Antibody substitutions against a Zoogloeaceae (2Fe-2S)-binding protein

The target is a (2Fe-2S)-binding protein from Zoogloeaceae: MPTINVIEHNGIAHQLSADVGQSVMQAVTFAGISSMSADCGGACACATCHAYLDEAWMDRFPPVQETEDAMLDIVPERRPNSRLSCQLVLTEGMDGLTLHLPAAQF

The starting binder is an antibody Fv: VH: QVQLVQSGAEVKKPGASVKVSCKASGYTFTDHTMHWVRQAPGQGLEWMGNILIDVGIANYAEKFKNRVTMTRDTSISTAYMELSRLRSDDTAVYYCARKAHVGALGYWGQGTLVTVSS VL: DIVMTQSPLSLPVTPGEPASISCRSSQNLDYGSYPPYLEWYLQKPGQSPQLLIYKTSNLYSGVPDRFSGSGSGTDFTLKISRVEAEDVGVYYCFQTSQKPYTFGQGTKVEIK

Modelled complex:
């Protein structure tokens, strides 16, 4: 089970245990972290699972697809390391995966 | 082949509203965001906002926020931009545009001239 | 808002000669090691804009390799190594680093 690091905008850090095959959004939501609302259930339909992936981890996931890119266009503060956490599926060797949550989702 | 075909030119009086349409073809309309850009005669390009087609959520540039509404009808693959309380400085060509896969605006409609005159 | 300032605003050229257009942003567009989100568009007379360059220096599909982009921070450049008659029109830089997204005021390239 990978342990992932989730850092809220205010600097509060969480260390979460997550399962291979689980999305980062699922892990964050199951942990009850309030700064990720995930209002649409994480189906990649409403961009409420926006997070900043640490640069060292960007190459560990598939590139942003056109659907994810379209949703990232509407987030309040998109950055080059912006991802939708519902698209970040955990695999083996992702222990220490690190991401930061934005101040606002919408 | 991606195509964006816009509605025809319009002449409006100050205080009226205009609704420009942009019919998309050649791709899955609901997978993308549509951008709107305008160009006053002899002037540069100005980004107005965008709409996420699948769910209909829009972002507006602050300058237009109180007068612009971006919508879509997914049953006919058409995006709309409505600008209300028109004034003479709203005279412009209005473009719809979609990102290419590289993340920049690779597909543009032909433009719609809106003329606001008394 | 980020203000994008182009120079020159008018650029008369002789075919076969190089051309260079400057674009300066009012804010630093750098973010970590990522290429800045700075794009270049050409609007030929009577046409819609067309994409030339994305992410500062990447050539869009179908754009001739006589076009190149460079820059970082606040200073960006589009170069045309040998201007051709079909290159006339208005060139715009465009930043998508921060909403609202903003264009430069344009550089009109025309044959002398």
């Amino acid at each position: 089970m990978p342990t992932i690091n989730v850092i809220e905008h205010n600097g509060i850090a969480h260390q979460l245990s997550a399962d291979v095959g689980q999305s980062v959004m699922q892990a964050v939501t199951f942990a009850g972290i309030s700064s990720m609302s995930a209002d649409c259930g994480g189906a990649c339909a409403c961009a409420t699972c926006h997070a900043y992936l640490d640069e060292a981890w960007m190459d560990r996931f598939p590139p942003v697809q056109e659907t994810e890119d379209a949703m990232l266009d509407i987030v309040p503060e998109r950055r080059p390391n912006s991802r939708l956490s519902c698209q970040l599926v955990l695999t083996e060797g992702m222990d220490g995966l690190t991401l930061h949550l934005p101040a606002a989702q919408f | 082949q991606v195509q964006l075909v816009q509605s025809g030119a319009e002449v409006k009086k100050p205080g009226a509203s205009v609704k420009v349409s942009c019919k998309a073809s050649g791709y899955t309309f609901t997978d993308h965001t549509m951008h709107w850009v305008r160009q006053a005669p002899g002037q540069g390009l100005e980004w107005m906002g965008n709409i996420l087609i699948d769910v209909g959520i829009a972002n507006y540039a602050e300058k237009f926020k109180n007068r612009v509404t971006m919508t879509r009808d997914t049953s006919i693959s058409t995006a709309y931009m409505e600008l209300s309380r028109l004034r003479s400085d709203d005279t412009a060509v209005y473009y719809c545009a979609r990102k290419a896969h590289v993340g920049a605006l690779g597909y543009w409609g032909q433009g719609t001239l809106v003329t606001v005159s008394s | 808002d980020i203000v994008m300032t182009q120079s020159p605003l008018s650029l008369p050229v002789t075919p076969g000669e190089p051309a260079s257009i400057s674009c300066r942003s009012s804010q630093n567009l750098d973010y970590g090691s990522y290429p800045p989100y700075l794009e270049w568009y050409l609007q030929k007379p009577g046409q819609s804009p067309q994409l030339l360059i994305y992410k500062t220096s990447n050539l869009y599909s179908g754009v001739p390799d006589r076009f190149s982009g460079s820059g970082s921070g606040t200073d960006f450049t589009l170069k045309i190594s040998r201007v051709e008659a079909e290159d006339v029109g208005v060139y715009y830089c465009f930043q998508t680093s921060q909403k609202p997204y903003t264009f430069g005021q344009g550089t009109k390239v025309e044959i002398k």

Binder residues carry the prefix H: or L: for the heavy or light chain, and target residues have none. Numbering is sequential along each chain. All structures and binding effects here are inferred by computation, not observed.

The site centres on an acidic helical stretch, where Glu66, Asp69 and Asp73 lie among the nonpolar Ala70, Met71 and Ile74. The heavy chain covers this stretch, with H:Lys99 forming salt bridges to Asp69 and Asp73. The light chain mainly meets Glu55 and the loop carrying Arg79, Pro80 and Asn81. Each mutant is made from, and compared with, the baseline, meaning the best design so far.

1. The H:T33S change is predicted to hurt binding badly. In CDR-H1, H:Thr33 hydrogen-bonds to the backbone of Ala70 and rests against Ala70 and Asp73. Serine keeps the hydroxyl but lacks the methyl group, which may help position it in this setting. The mutant has no reliable pose from which to read new contacts, and it is dropped.

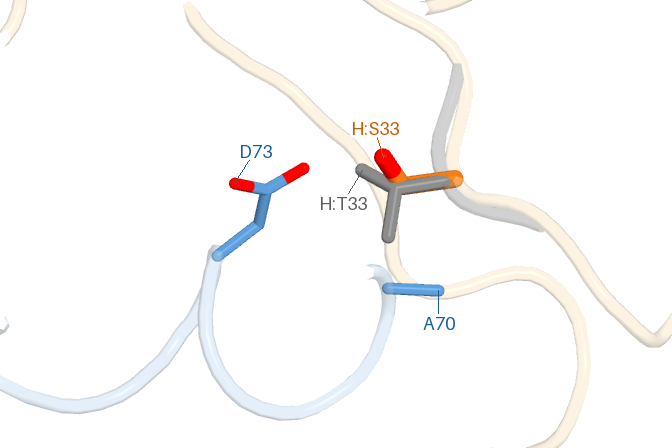
H:T33S is laid onto the earlier pose beside Ala70 and Asp73, with the old side chain gray, the new one orange and target residues blue. The close-ups each come from a single predicted structure, whose polar contacts are dashed; the text counts only contacts that most of the models share.

2. The modelled grip of the H:T33R and H:H35N mutant on the target loosens sharply. Arginine might seem suited to an acidic helix, but it is probably too long for the space threonine fills against Ala70. H:His35 only grazes Asp73 beforehand. No dependable complex emerges, the two effects cannot be separated, and the baseline stands.

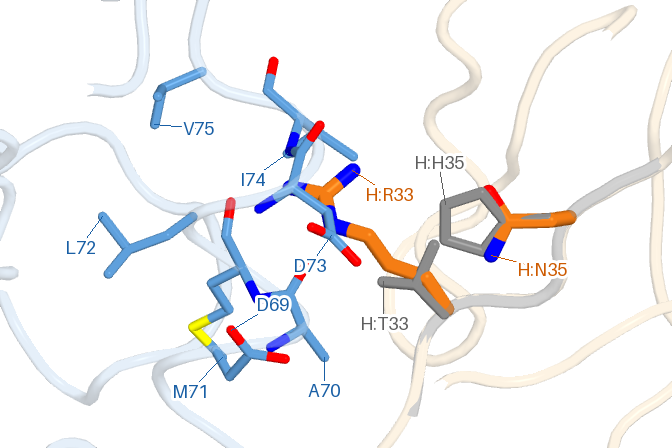
H:T33R and H:H35N are laid onto the earlier pose, alongside target residues Asp69 through Val75.

3. The binder with L:Y31W is expected to bind much less avidly than the baseline. L:Tyr31, in CDR-L1, lies along Arg79, Pro80 and Asn81 and hydrogen-bonds to Asn81. Tryptophan is also aromatic, but it is larger and lacks the hydroxyl. Either difference could explain why this mutant cannot be placed with confidence, and the tyrosine stays.

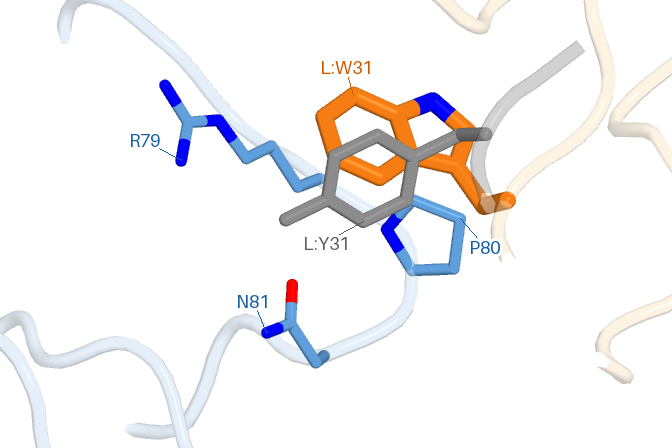
L:Y31W is shown with Arg79, Pro80 and Asn81 of the target.

4. The H:V55N change helps predicted binding. In CDR-H2, H:Val55 sits against Ala45 in a target loop, whereas asparagine only brushes it. A polar amide may be more comfortable at a partly exposed position, but the contacts do not explain the gain. This mutant becomes the baseline.

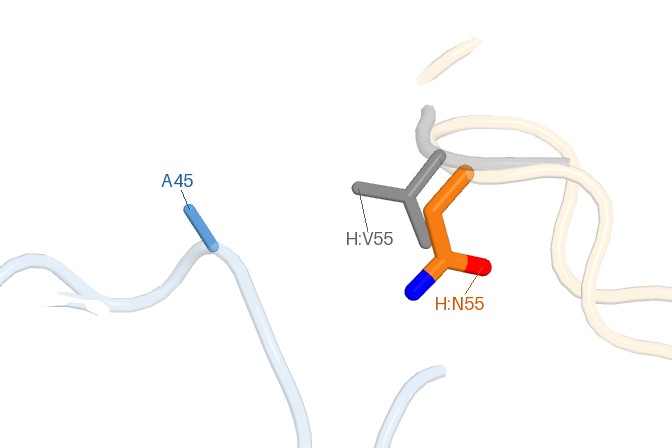
H:V55N is shown beside target Ala45.

5. With H:T33I and H:A100R, the computed grip loosens greatly. Isoleucine keeps the branched shape of threonine but has no hydroxyl for the Ala70 backbone. In CDR-H3, arginine adds considerable bulk where H:Ala100 just reaches Glu66. Either could be responsible, no trustworthy pose is found, and neither is kept.

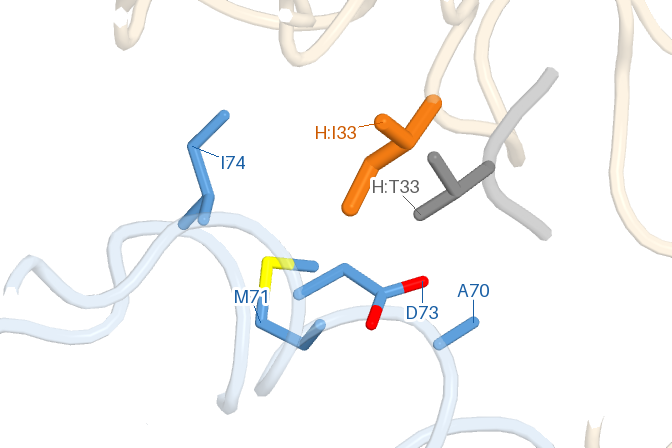
H:T33I is shown with Ala70, Met71, Asp73 and Ile74.

6. The binder with H:N55S and H:R98E is predicted to bind less avidly than the baseline. Serine skims Ala45 much as asparagine does, while H:Glu98 in CDR-H3 loses the arginine's faint contact with Glu66. Elsewhere, H:Asp31 comes near the like-charged Glu66, H:Thr33 moves its hydrogen bond from the Ala70 backbone to Asp73, and H:Asn50 gains one to the Asp73 backbone. Making the binder more negative near an acidic helix plausibly outweighs any gain, and the baseline is unchanged.

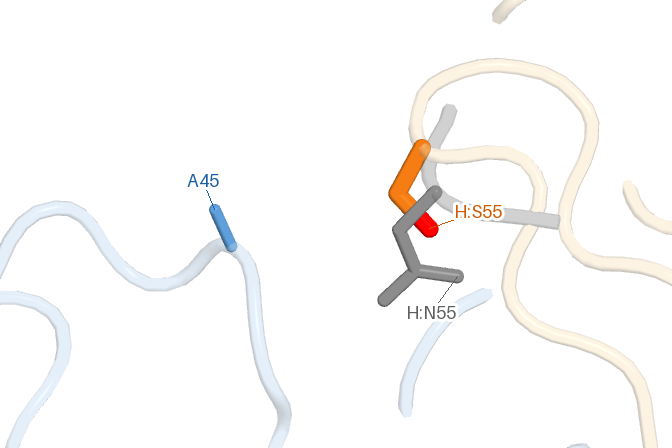
H:N55S is shown beside target Ala45.

7. The combined H:H32N and H:T33I change severely hurts modelled binding. H:His32 leans on Glu66 and hydrogen-bonds to it, which the shorter asparagine may not manage. Isoleucine again removes the hydroxyl that meets Ala70. Neighbouring polar contacts are thus at risk together, though the pose is too uncertain to show their fate. The pair is discarded.

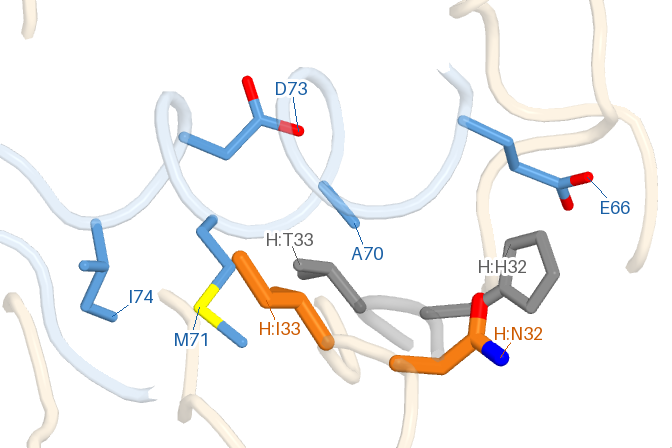
H:H32N and H:T33I are shown with Glu66, Ala70, Met71, Asp73 and Ile74.

8. The predicted grip of the H:D31E and L:S33Y mutant loosens markedly. H:Asp31 touches Thr67, and glutamate extends the same negative charge further near Glu66. L:Ser33 hydrogen-bonds to Glu55, and tyrosine moves that hydroxyl to the end of a large ring. Repulsion and crowding are both possible, but no reliable pose is available to distinguish them. The baseline holds.

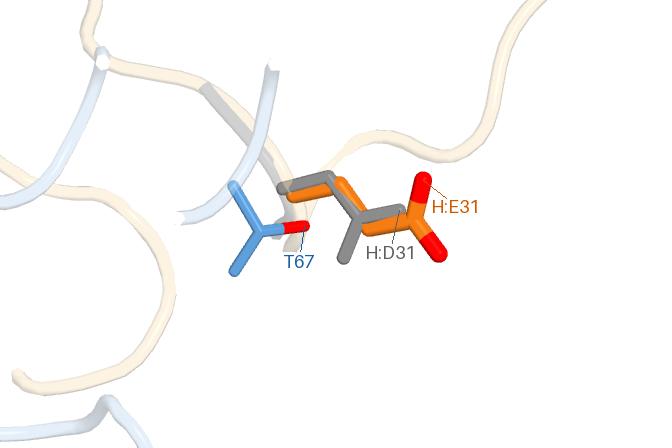
H:D31E is shown beside target Thr67.

9. The binder with H:T33S and H:L52A is expected to bind more avidly than the baseline. In CDR-H2, H:Leu52 covers Ala70, Met71 and Ile74, and alanine keeps only Met71 and Ile74. H:Ser33 still rests on Ala70 and Asp73, but now hydrogen-bonds to Asp73. H:Asn50 gains a bond to the Asp73 backbone, and H:Asn55 settles against Met71. Smaller side chains may let the helix seat differently. Since H:T33S alone fares poorly in mutant 1, its effect seems to depend on H:Ala52, H:Asn55 or both. The pair is carried forward.

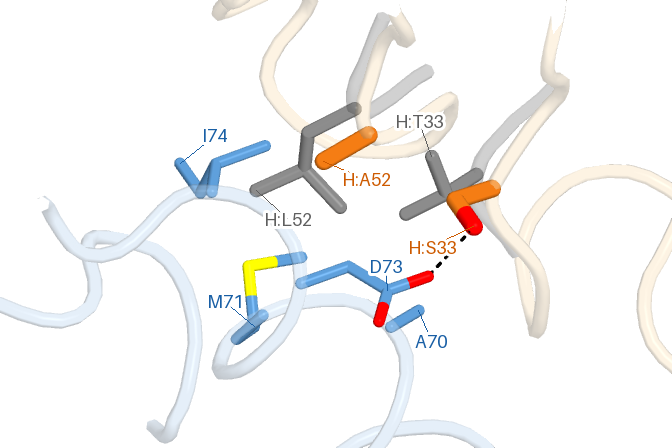
H:T33S and H:L52A are shown with Ala70, Met71, Asp73 and Ile74.

10. Together, H:N59A and L:K99G hurt computed binding. H:Asn59 in CDR-H2 hydrogen-bonds to the backbone of Ile74, and L:Lys99 in CDR-L3 to that of Asp73 and Val75. Alanine keeps only the packing against Ile74, and glycine merely grazes Arg78. H:Ser33 also loses Asp73, and H:Asp31 loses Thr67. New contacts from L:Tyr34 to Met58 and from L:Tyr101 to Asp73 apparently do not compensate, so neither substitution is kept.

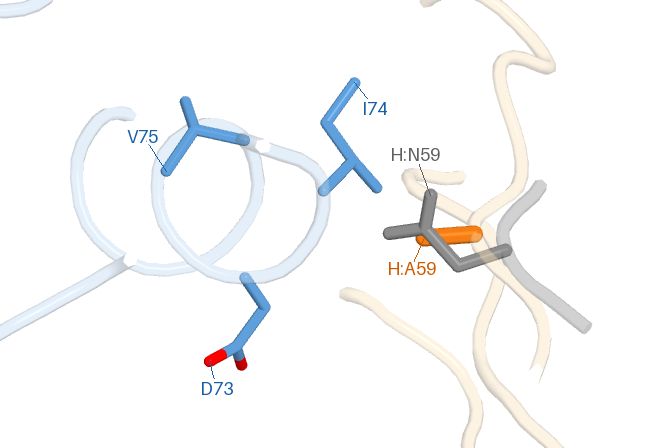
H:N59A is shown with Asp73, Ile74 and Val75.

11. The modelled grip of the L:Y34F mutant neither tightens nor loosens appreciably. In CDR-L1, phenylalanine keeps the tyrosine's contacts with Glu55, Pro80 and Asn81 and adds Met58, while H:Lys99 gains packing against Asp73. This suggests that the hydroxyl contributes little. With no clear gain, the baseline retains tyrosine.

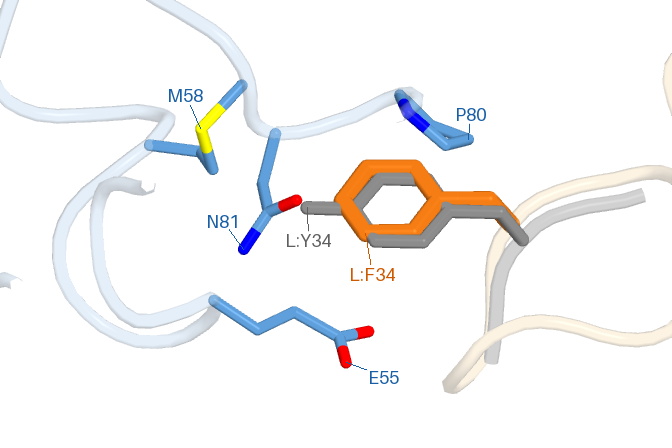
L:Y34F is shown with Glu55, Met58, Pro80 and Asn81.

12. The binder with H:I57V and L:Y34S is predicted to bind far less avidly than the baseline. Valine shortens a CDR-H2 side chain that meets Ile74, and serine removes the ring lying against Glu55, Pro80 and Asn81. Losing the ring is the larger chemical change and perhaps the costlier, but neither substitution is tested alone and no convincing pose results. Both are dropped.

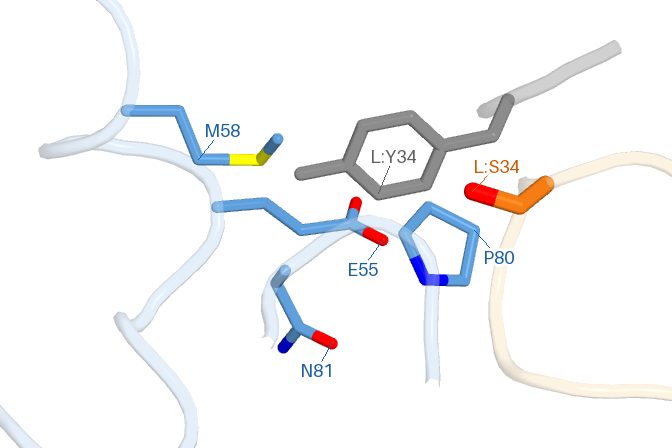
L:Y34S is shown with Glu55, Met58, Pro80 and Asn81.

13. The combined H:N59S and L:S33F change greatly hurts predicted binding. H:Ser59 still touches Ile74 but lacks the hydrogen bond to its backbone. L:Phe33 sets a nonpolar ring against Glu55 in place of a hydrogen-bonding hydroxyl, probably a poor exchange beside a carboxylate. L:Tyr34 also loses Asn81, and H:Asp31 loses Thr67. The baseline stays as it is.

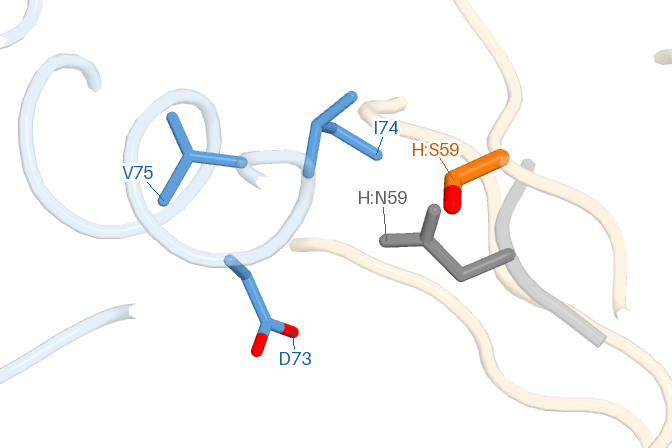
H:N59S is shown with Asp73, Ile74 and Val75.

14. The computed grip of the H:D31H and H:N59S mutant tightens. H:Asp31 touches Thr67 but holds a negative charge near Glu66. Histidine removes that charge, hydrogen-bonds to Glu66 and lies against both residues. H:Ser59 again keeps only the packing with Ile74, and H:Lys99 gains packing against Asp73. The contacts suggest that histidine supplies the benefit, though no mutant isolates it. They also make L:S33F the likelier source of the loss in mutant 13, since H:Ser59 behaves alike in both. H:D31H and H:N59S join the baseline.

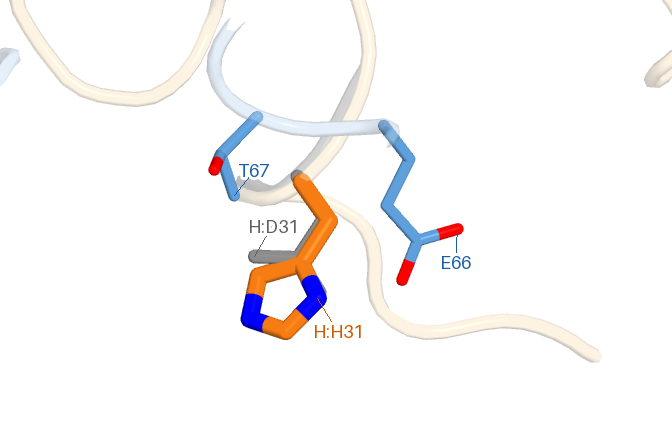
H:D31H is shown with Glu66 and Thr67.

15. The binder with H:D54V is expected to bind less avidly than the baseline. H:Asp54, in CDR-H2, has no lasting contact with the target, while valine reaches Met71. However, H:His31 loses Thr67, and H:Lys99 loses its salt bridge to Asp69. The new nonpolar contact may shift the helix at the expense of more valuable interactions, and aspartate is retained.

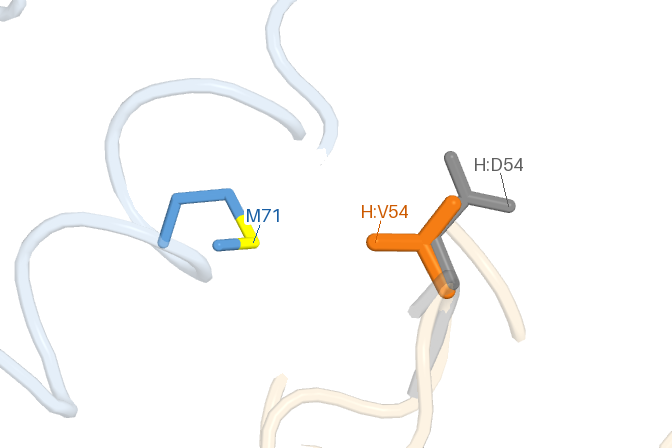
H:D54V is shown beside target Met71.

The best design overall is mutant 14, which carries H:D31H, H:T33S, H:L52A, H:V55N and H:N59S with an unchanged light chain. It is predicted to bind far better than the starting Fv, and its interface is modelled with confidence.

Its sequence is: VH: QVQLVQSGAEVKKPGASVKVSCKASGYTFTHHSMHWVRQAPGQGLEWMGNIAIDNGIASYAEKFKNRVTMTRDTSISTAYMELSRLRSDDTAVYYCARKAHVGALGYWGQGTLVTVSS VL: DIVMTQSPLSLPVTPGEPASISCRSSQNLDYGSYPPYLEWYLQKPGQSPQLLIYKTSNLYSGVPDRFSGSGSGTDFTLKISRVEAEDVGVYYCFQTSQKPYTFGQGTKVEIK

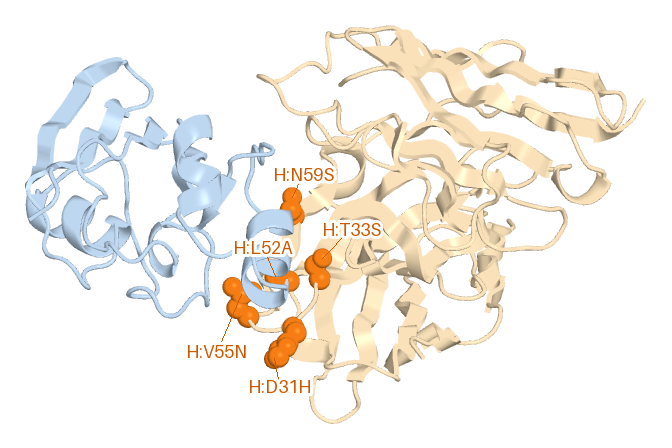
The final complex is shown with the target pale blue, the binder pale orange and the side chains that differ from the start as orange spheres.

Along the acidic helix, the predictions favor hydrogen-bond donors and well-placed positive charge. H:His31 and H:His32 meet Glu66, H:Lys99 pairs with Asp69 and Asp73, and H:Ser33 and H:His35 also bond to Asp73. The target backbone offers further partners: Asp73 for H:Asn50, Asp73 and Val75 for L:Lys99, and Ala45 for H:Asn55. Around Met71 and Ile74, the favored arrangement keeps the nonpolar H:Ile57, accepts H:Ser59 and combines the small H:Ala52 with H:Ser33. On the light chain, it has tyrosine at L:31, a tyrosine or phenylalanine ring at L:34 against Pro80, and a small hydroxyl side chain at L:33 for Glu55.

The predictions argue against tryptophan at L:31, valine at H:54, and serine at H:33 without the accompanying CDR-H2 changes. On the weaker evidence of paired substitutions, they also discourage larger residues at H:33, aromatic rings at L:33, added negative charge near Glu66, and removal of the L:34 ring or the L:Lys99 side chain.